# A minibinder on the helical face of an Adineta PABC domain

The surface that the binder covered was a largely helical face of a PABC domain-containing protein from Adineta. It had a middle of small and nonpolar side chains, bordered by mostly acidic residues and a few lysines.

Target sequence: MSSLASELASISSPEQQKEFLGNKLFPLVLERVKHPDITSKVTGELLELDNDELCRLIDSQDALSAKIDEVKAEIEACEPLSFPK

Starting binder, 94 residues: SEEEEAEKILEELKELKKKSPGMFALFYIFYKKIKKIAEKGEEGEEEEMKKEIKELSDIVFRIEPKEEFEELFEILKKRPKLFIEVMELIFKKR

The predicted pose of the binder on its target:
């Protein structure tokens, strides 16, 4: 009810757990980066982390903010490596 | 027609981005994987891309087995580079 870990434990499918975490992360990431497209990219990168790590990040504003900034910087550095075609 | 397929996929993924940002984020993960495969340009890249699309399909159907996803993945499995094109169109809007 109040615990993210409790809600996650009620979901039996690992794939549905990732979707659930993505839906929780998206608004938190959006609040920090303000751009929906960047938010989608950062959220996707975050979902590659283990569910335990994601729950920890969601529970800590400072930890999540630091990780968002780190991931955003990684995306910006790697975007020139995107297929420019 | 190929143009009709591309428009269908584009509209479906735009709608997914709005309605289920968590699921769309999973599509982004696989877009990155598939784009990296295409950037390497190695022999067998198309087979490798198709494998990634199949894996995404399996994940999506375990989350939400809808007929519209069946049609979407039928197209993407045949045209993996279309997935790259559509995702880039979605992100290139200003």
């Amino acid at each position: 009810m109040s615990s993210l870990a409790s809600e996650l434990a009620s979901i039996s499918s690992p794939e549905q757990q990732k979707e659930f975490l993505g839906n929780k992360l998206f608004p938190l990431v959006l609040e920090r980066v303000k751009h929906p497209d960047i938010t989608s990219k950062v959220t996707g990168e975050l979902l590659e982390l283990d569910n335990d790590e994601l729950c920890r990040l969601i529970d800590s504003q400072d930890a999540l903010s630091a990780k968002i900034d780190e991931v955003k910087a990684e995306i910006e550095a790697c975007e020139p490596l995107s297929f420019p075609k | 027609s190929e143009e009709e397929e591309a428009e269908k996929i584009l509209e479906e993924l735009k709608e997914l981005k709005k309605k289920s940002p968590g699921m769309f984020a999973l599509f982004y993960i696989f877009y990155k994987k598939i784009k990296k495969i295409a950037e390497k340009g190695e022999e067998g890249e198309e087979e490798e891309m198709k494998k990634e699309i199949k894996e995404l399909s399996d994940i999506v159907f375990r989350i939400e087995p809808k007929e519209e996803f069946e049609e979407l993945f039928e197209i993407l499995k045949k045209r993996p580079k279309l997935f790259i094109e559509v995702m880039e169109l979605i992100f290139k809007k200003r």

The binder's second helix lay across this face, reaching from the target's Asn23 and Phe26 past Ser40 and Thr43 to Glu45 and Glu48. Its third helix met the target's Glu15, Gln16 and Glu19, while its first and fifth approached Asp37. All structures and binding effects here are model predictions, and experiments might show otherwise.

Each mutant was made from, and compared with, the current lead, the best design up to that point. Replaced residues always belong to the binder.

1. The first mutant had serine in place of Leu89, a fifth-helix residue with no steady target contact. The calculation favored it, and it became the current lead. Ser89 made no lasting contact either, but the binder's Ser20 gained a hydrogen bond to the target's Asn23, so any benefit was probably indirect.

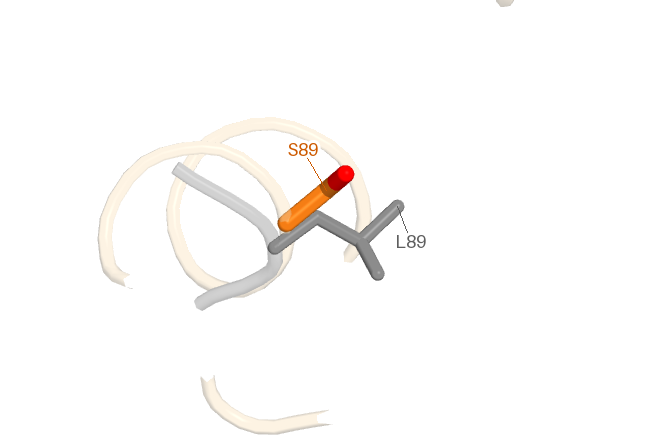
Serine in place of Leu89, with no target residue near enough to draw; in the close-ups, old side chains are gray, new ones orange and target residues blue. In every panel, a dashed line is a polar contact in that particular model; only those that persist from model to model count as bonds in the text.

2. Serine went in place of Gly22, whose backbone hydrogen-bonded to the target's Asn23, and aspartate in place of Lys93, a loop residue off the interface. The pair was strongly disfavored, and no reliable binding mode emerged. A side chain at position 22 may have crowded a close backbone approach, though neither replacement was tested alone.

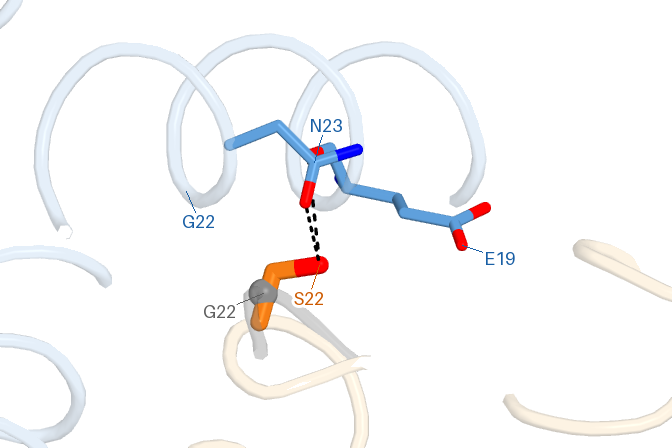
Serine in place of binder Gly22, beside target Glu19, Gly22 and Asn23.

3. This mutant carried leucine in place of Ala25, which rested on the target's Thr43, and arginine in place of Ile63, which lay against Glu15, Gln16 and Glu19. The modelled interface deteriorated sharply, leaving the binder's placement uncertain. Leucine may have been too bulky for its slot, or arginine a poor substitute for a compact nonpolar group.

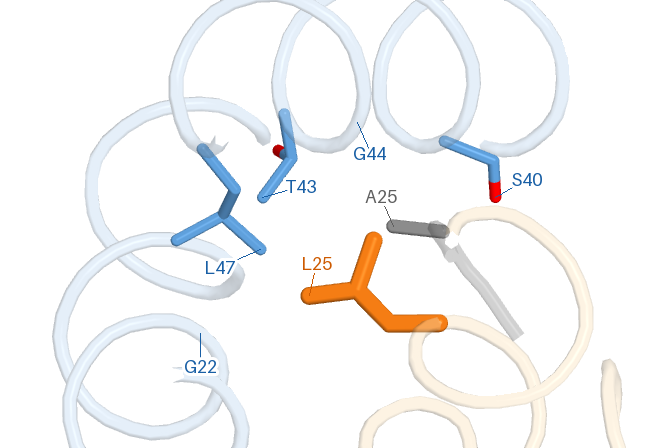
Leucine in place of Ala25, among target Gly22, Ser40, Thr43, Gly44 and Leu47.

4. Glutamine was put in place of Lys17, the salt-bridge partner of the target's Asp37, and leucine in place of Phe91, which covered Asp37, Ser40 and Lys41. The combination was expected to hurt binding. Gln17 hydrogen-bonded to Asp37 and Ser40, while Leu91 reached only Lys41. The binder's Ser20 also lost both hydrogen bonds, and Met23 left the target's Glu19. Losing the charge pair may have loosened this region, but the two effects could not be separated.

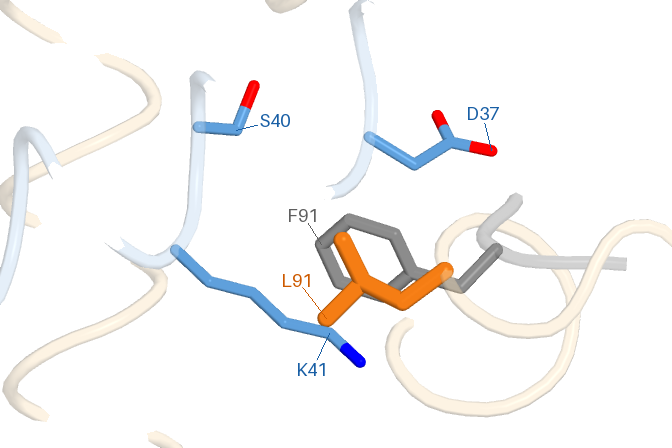
Leucine in place of Phe91, near target Asp37, Ser40 and Lys41.

5. Here alanine stood in place of both Ser20 and Phe24, arginine in place of Lys32, and proline in place of Arg62. On the target, Ser20 had hydrogen-bonded to Glu19 and Asn23, Phe24 had touched Ser40, and Lys32 and Arg62 had paired with Glu45 and Glu15, respectively. The calculation strongly disfavored the set and gave no dependable complex. Lost hydrogen bonds, lost packing and a proline within a helix were all plausible causes.

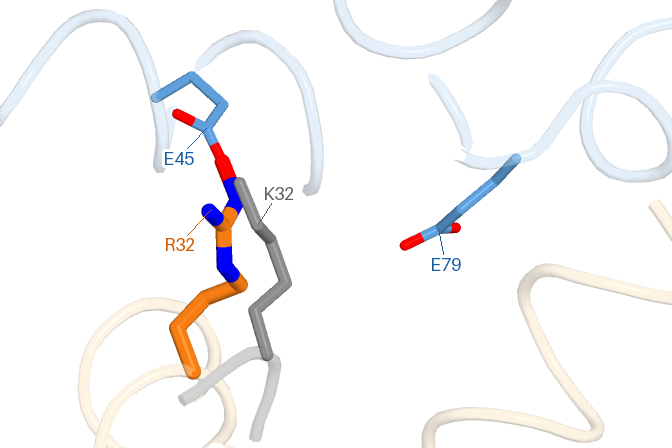
Arginine in place of Lys32, with target Glu45 and Glu79.

6. Serine was tried in place of Tyr28, which leaned on the target's Lys41 and hydrogen-bonded to Glu79. This was predicted to hurt badly, and the binder could not be placed with confidence. Serine kept a hydroxyl but presumably lacked both the reach and the ring surface that had covered the lysine's hydrocarbon stem.

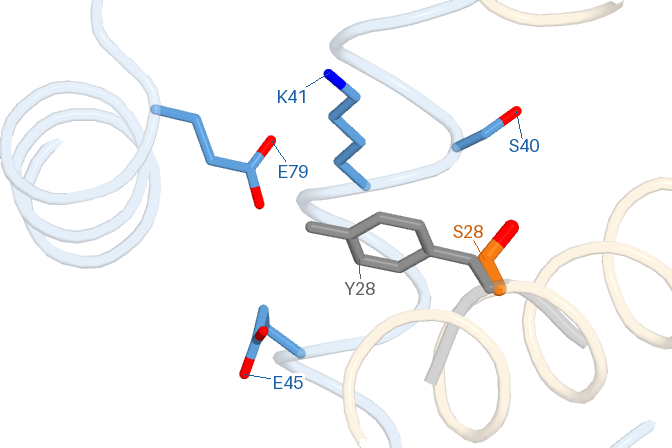
Serine in place of Tyr28, overlaid on the lead's pose, with target Ser40, Lys41, Glu45 and Glu79.

7. Valine in place of Phe91 altered the side chain spanning the target's Asp37, Ser40 and Lys41. The modelled interface deteriorated severely, with no trustworthy arrangement of the two chains. Valine was probably too short to reach this patch, and its branching near the backbone suits helices poorly.

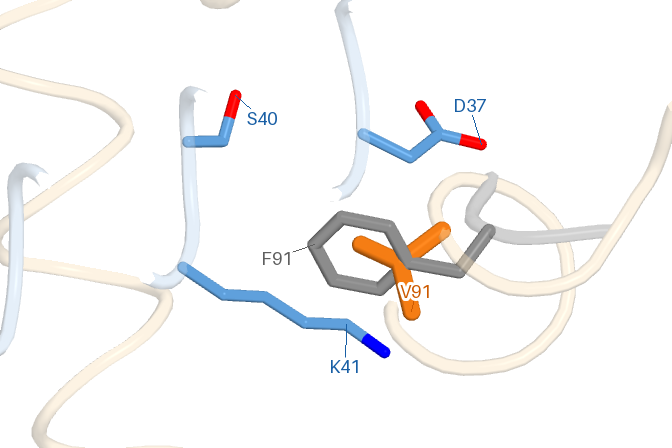
Valine in place of Phe91, overlaid on the lead's pose, with target Asp37, Ser40 and Lys41.

8. This mutant combined arginine in place of Lys35, lysine in place of Arg62, leucine in place of Phe91 and aspartate in place of Lys92. Arg62 had paired with the target's Glu15 and Phe91 had covered Asp37, Ser40 and Lys41; the other two had no steady partners. Favored by the calculation, it became the current lead with all four replacements. Lys62 kept the salt bridge, Leu91 touched Asp37 and Lys41, and Arg35 stayed free. Asp92 formed a new salt bridge to the target's Lys41, a plausible but unisolated source of the gain. Leucine was evidently acceptable at position 91 in this setting.

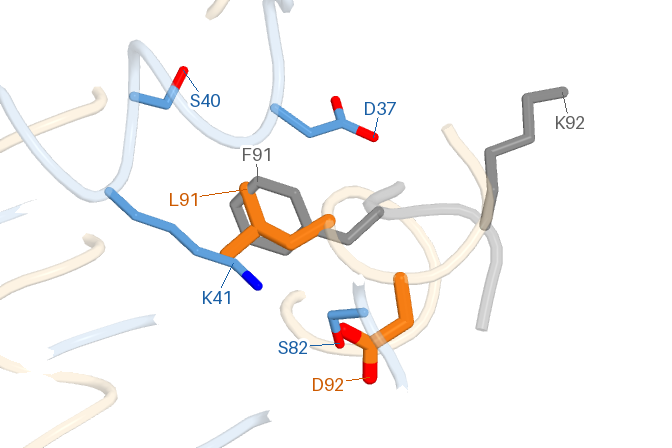
Leucine in place of Phe91 and aspartate in place of Lys92, near target Asp37, Ser40, Lys41 and Ser82.

9. Histidine went in place of both Met23 and Lys32, phenylalanine in place of Leu26, and tyrosine in place of Arg94. Met23 had touched the target's Glu19, Leu26 its Leu47, and Lys32 had bridged Glu45 and Glu48; Arg94 had no regular partner. The set was heavily disfavored and yielded no convincing complex. Three rigid rings on the contact helix may have fitted poorly, and mostly neutral histidine would be a weak partner for two glutamates.

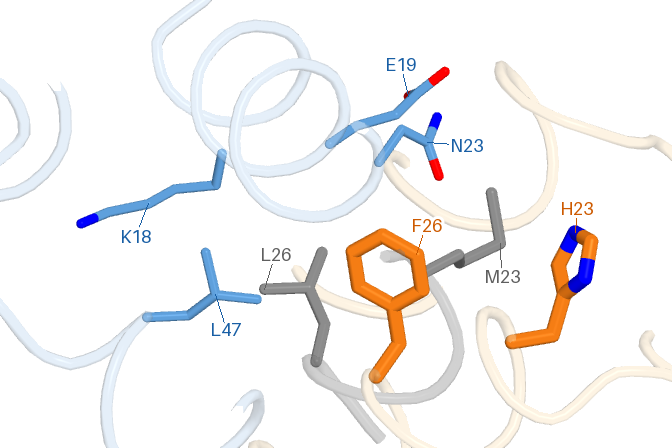
Phenylalanine in place of Leu26 and histidine in place of Met23, with target Lys18, Glu19, Asn23 and Leu47.

10. The replacements were lysine in place of Ala6, glutamine in place of Lys17, leucine in place of Met23 and alanine in place of Ile34. Only Lys17 and Met23 had steadily engaged the target, at Asp37 and Glu19, respectively. The modelled interface deteriorated. Gln17 hydrogen-bonded to the target's Ser40, and Leu23 only grazed Glu19 and Asn23. The binder's Ser20 lost both hydrogen bonds and Ile29 left the target's Glu48, which apparently outweighed extra packing by the binder's Tyr28.

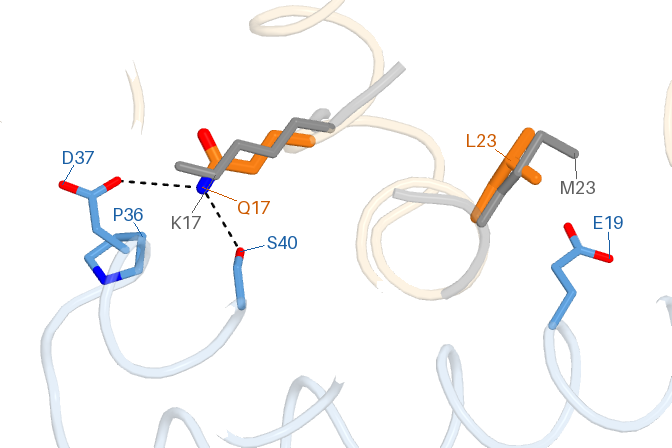
Glutamine in place of Lys17 and leucine in place of Met23, with target Glu19, Pro36, Asp37 and Ser40.

11. Arginine was put in place of Glu64, a loop residue with no steady contact in the current lead, though it had started close to the target's Glu19. This was expected to help and was carried forward. Arg64 formed a salt bridge with Glu19, so the charge reversal probably turned an unwelcome neighbor into a partner.

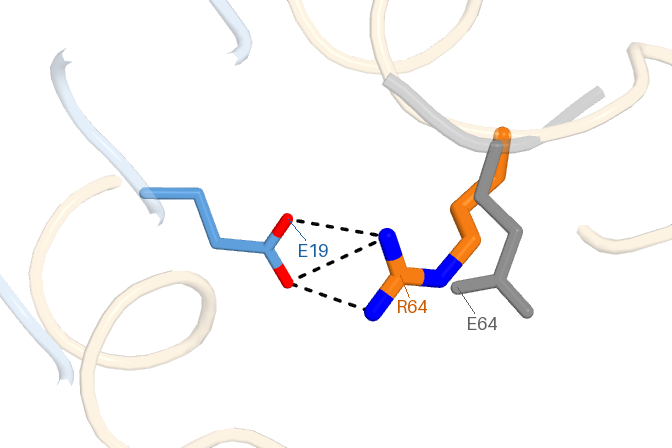
Arginine in place of Glu64, beside target Glu19.

12. Lysine in place of Ile63 changed the residue nestled against the target's Glu15, Gln16 and Glu19. The calculation disfavored it by a wide margin and found no reliable fit. Together with the arginine in mutant 3, this suggested that the position needed nonpolar packing against the stems of these side chains, despite the acidic surroundings.

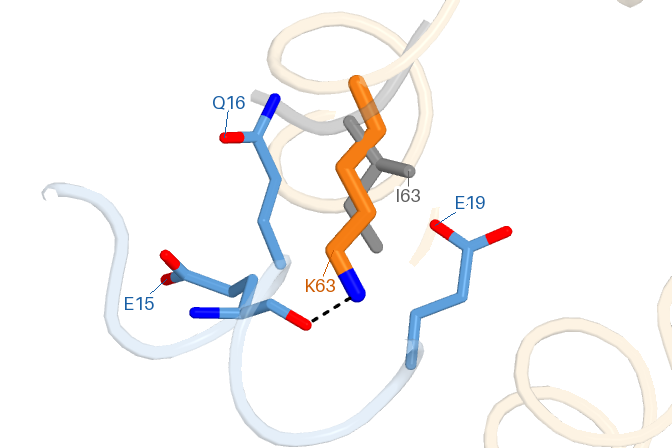
Lysine in place of Ile63, with target Glu15, Gln16 and Glu19.

13. Methionine was tried in place of Phe24, which sat on the target's Ser40. It was expected to hurt. Met24 only brushed Ser40, and the binder's Leu91 lost contact with the target's Asp37. A broad, rigid ring probably filled this space better than a flexible chain.

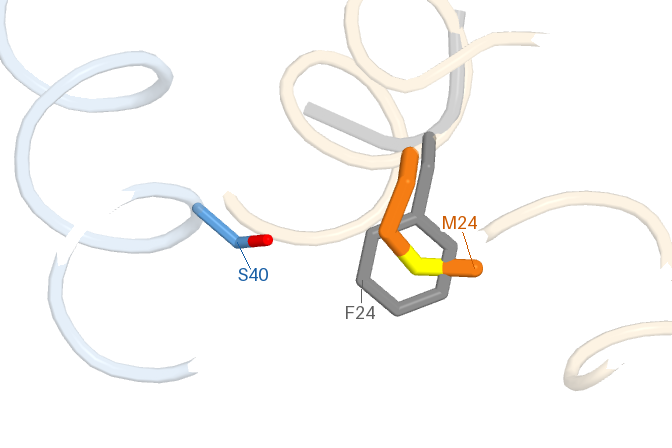
Methionine in place of Phe24, beside target Ser40.

14. Leucine in place of Ile84 and serine in place of Glu88 altered two fifth-helix positions without steady target contacts. The modelled interface improved, and this mutant became the current lead. Neither new residue engaged the target, but the binder's Tyr28 gained packing on the target's Glu45. The binder's Asp92 regained its lapsed bridge to Lys41, while also coming near the like-charged Glu79. A subtle repositioning was possible, but the contacts left the cause unclear.

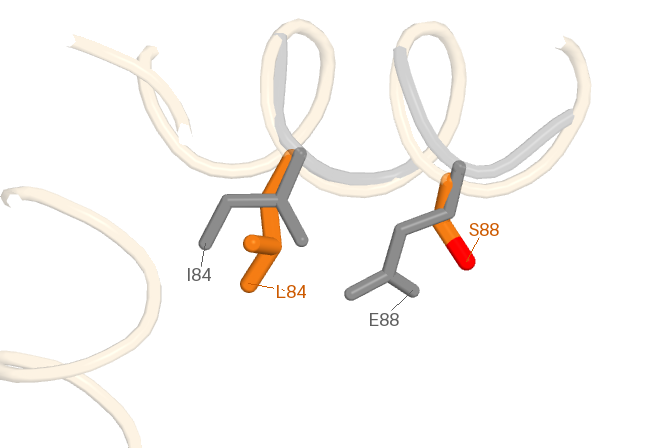
Leucine in place of Ile84 and serine in place of Glu88, with no target residue near enough to draw.

15. Alanine in place of Ser20 removed the hydroxyl from a loop residue hydrogen-bonded to the target's Glu19 and Asn23. This small change was strongly disfavored. Ala20 scarcely reached Asn23, and the binder's Leu26 lost the target's Lys18, although Lys17 gained packing on Asp37. The hydrogen bonds probably anchored the start of the second helix, and their loss may also have contributed in mutant 5.

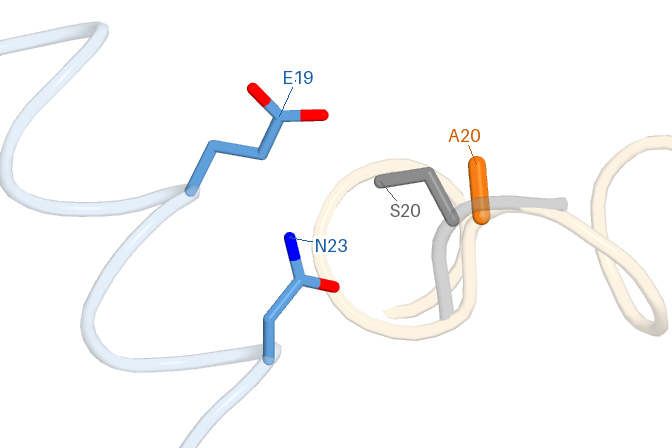
Alanine in place of Ser20, with target Glu19 and Asn23.

16. This mutant had isoleucine in place of Glu12, arginine in place of Glu85, and glutamine in place of both Lys17 and Asp92. The glutamates had no steady partners, whereas Lys17 paired with the target's Asp37 and Asp92 with its Lys41. The calculation disfavored it. Gln17 made only glancing contact with Ser40, the other new residues held none, and the binder's Leu91 slipped off Asp37. Losing two salt bridges was the likeliest explanation.

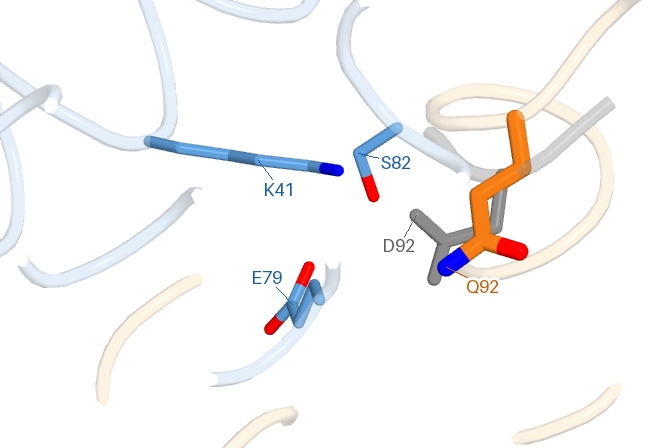
Glutamine in place of Asp92, with target Lys41, Glu79 and Ser82.

17. Leucine went in place of Lys62, which both lay along the target's Glu15 and formed a salt bridge with it. The modelled interface deteriorated greatly. Leu62 kept the packing but lost the bridge. Since arginine and lysine had both served here, positive charge appeared to be what mattered.

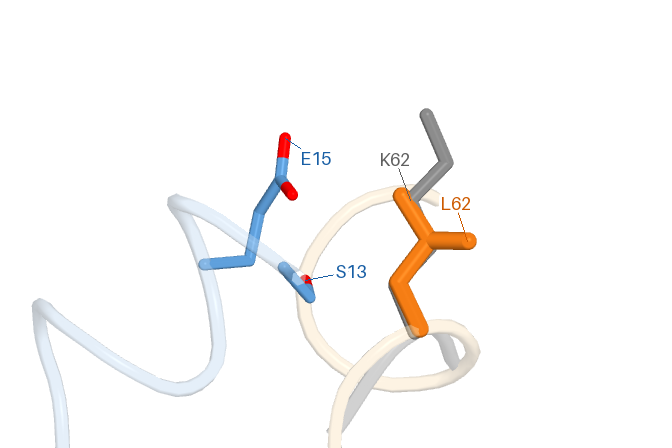
Leucine in place of Lys62, with target Ser13 and Glu15.

18. Glutamine was put in place of Leu26, which touched the target's Lys18 and Leu47. The replacement was expected to hurt. Gln26 only skimmed those residues, Glu15 and Glu19. The binder's Tyr28 and Ile29 picked up contacts, but Lys32 lost its packing on the target's Glu45 and its bridge to Glu48. A polar amide was probably ill suited to this nonpolar spot.

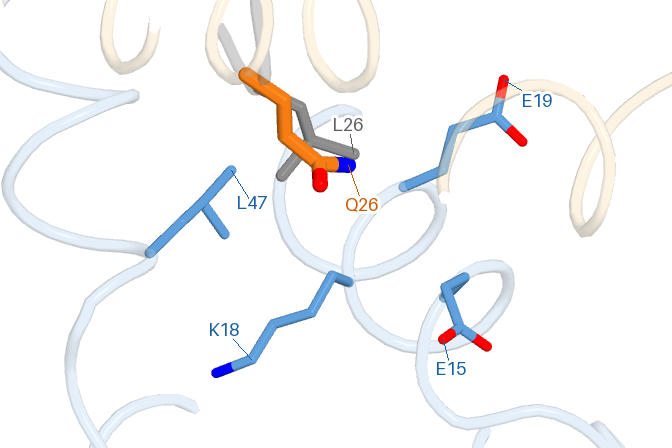
Glutamine in place of Leu26, with target Glu15, Lys18, Glu19 and Leu47.

The best design overall was mutant 14, which carried the replacements from mutants 1, 8 and 11 as well as its own. The calculation favored it strongly over the start and gave a confident interface, in which the binder's Arg35 also paired with the target's Glu79.

Final binder: SEEEEAEKILEELKELKKKSPGMFALFYIFYKKIRKIAEKGEEGEEEEMKKEIKELSDIVFKIRPKEEFEELFEILKKRPKLFLEVMSSILDKR

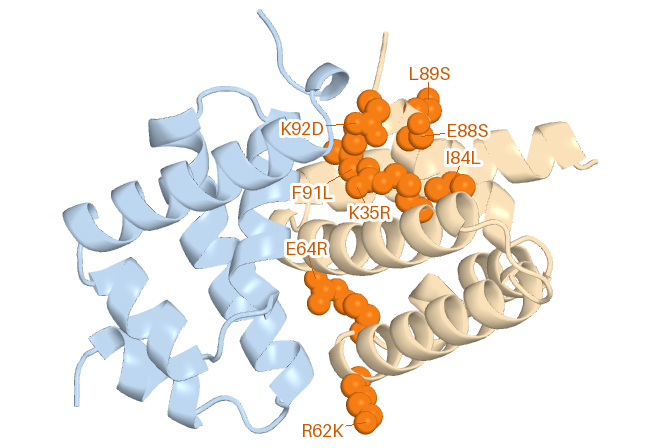
The final complex, with the target pale blue, the binder pale orange and side chains that differ from the start as orange spheres.

Against this target, the predictions favored a closely packed second helix surrounded by complementary charges. The binder's Ser20 supplied hydrogen bonds to the target's Glu19 and Asn23. Packing called for aromatic rings at binder positions 24 and 28, over the target's Ser40 and Lys41, with leucine at 26 against Leu47, isoleucine at 63, and leucine or phenylalanine at 91. Keeping binder Gly22 and Ala25 small looked prudent, although neither was changed alone.

Around the rim, the predictions favored positive side chains at binder positions 62 and 64, facing the target's Glu15 and Glu19. Evidence from combined replacements also supported lysines at 17 and 32, facing Asp37 and the Glu45 and Glu48 pair, and aspartate at 92, facing Lys41. The changes to avoid were removing the hydroxyl at 20, giving up either ring, shortening 91 to valine, making 26 polar, neutralizing 62, or putting a positive charge at 63 simply because acidic residues lay nearby.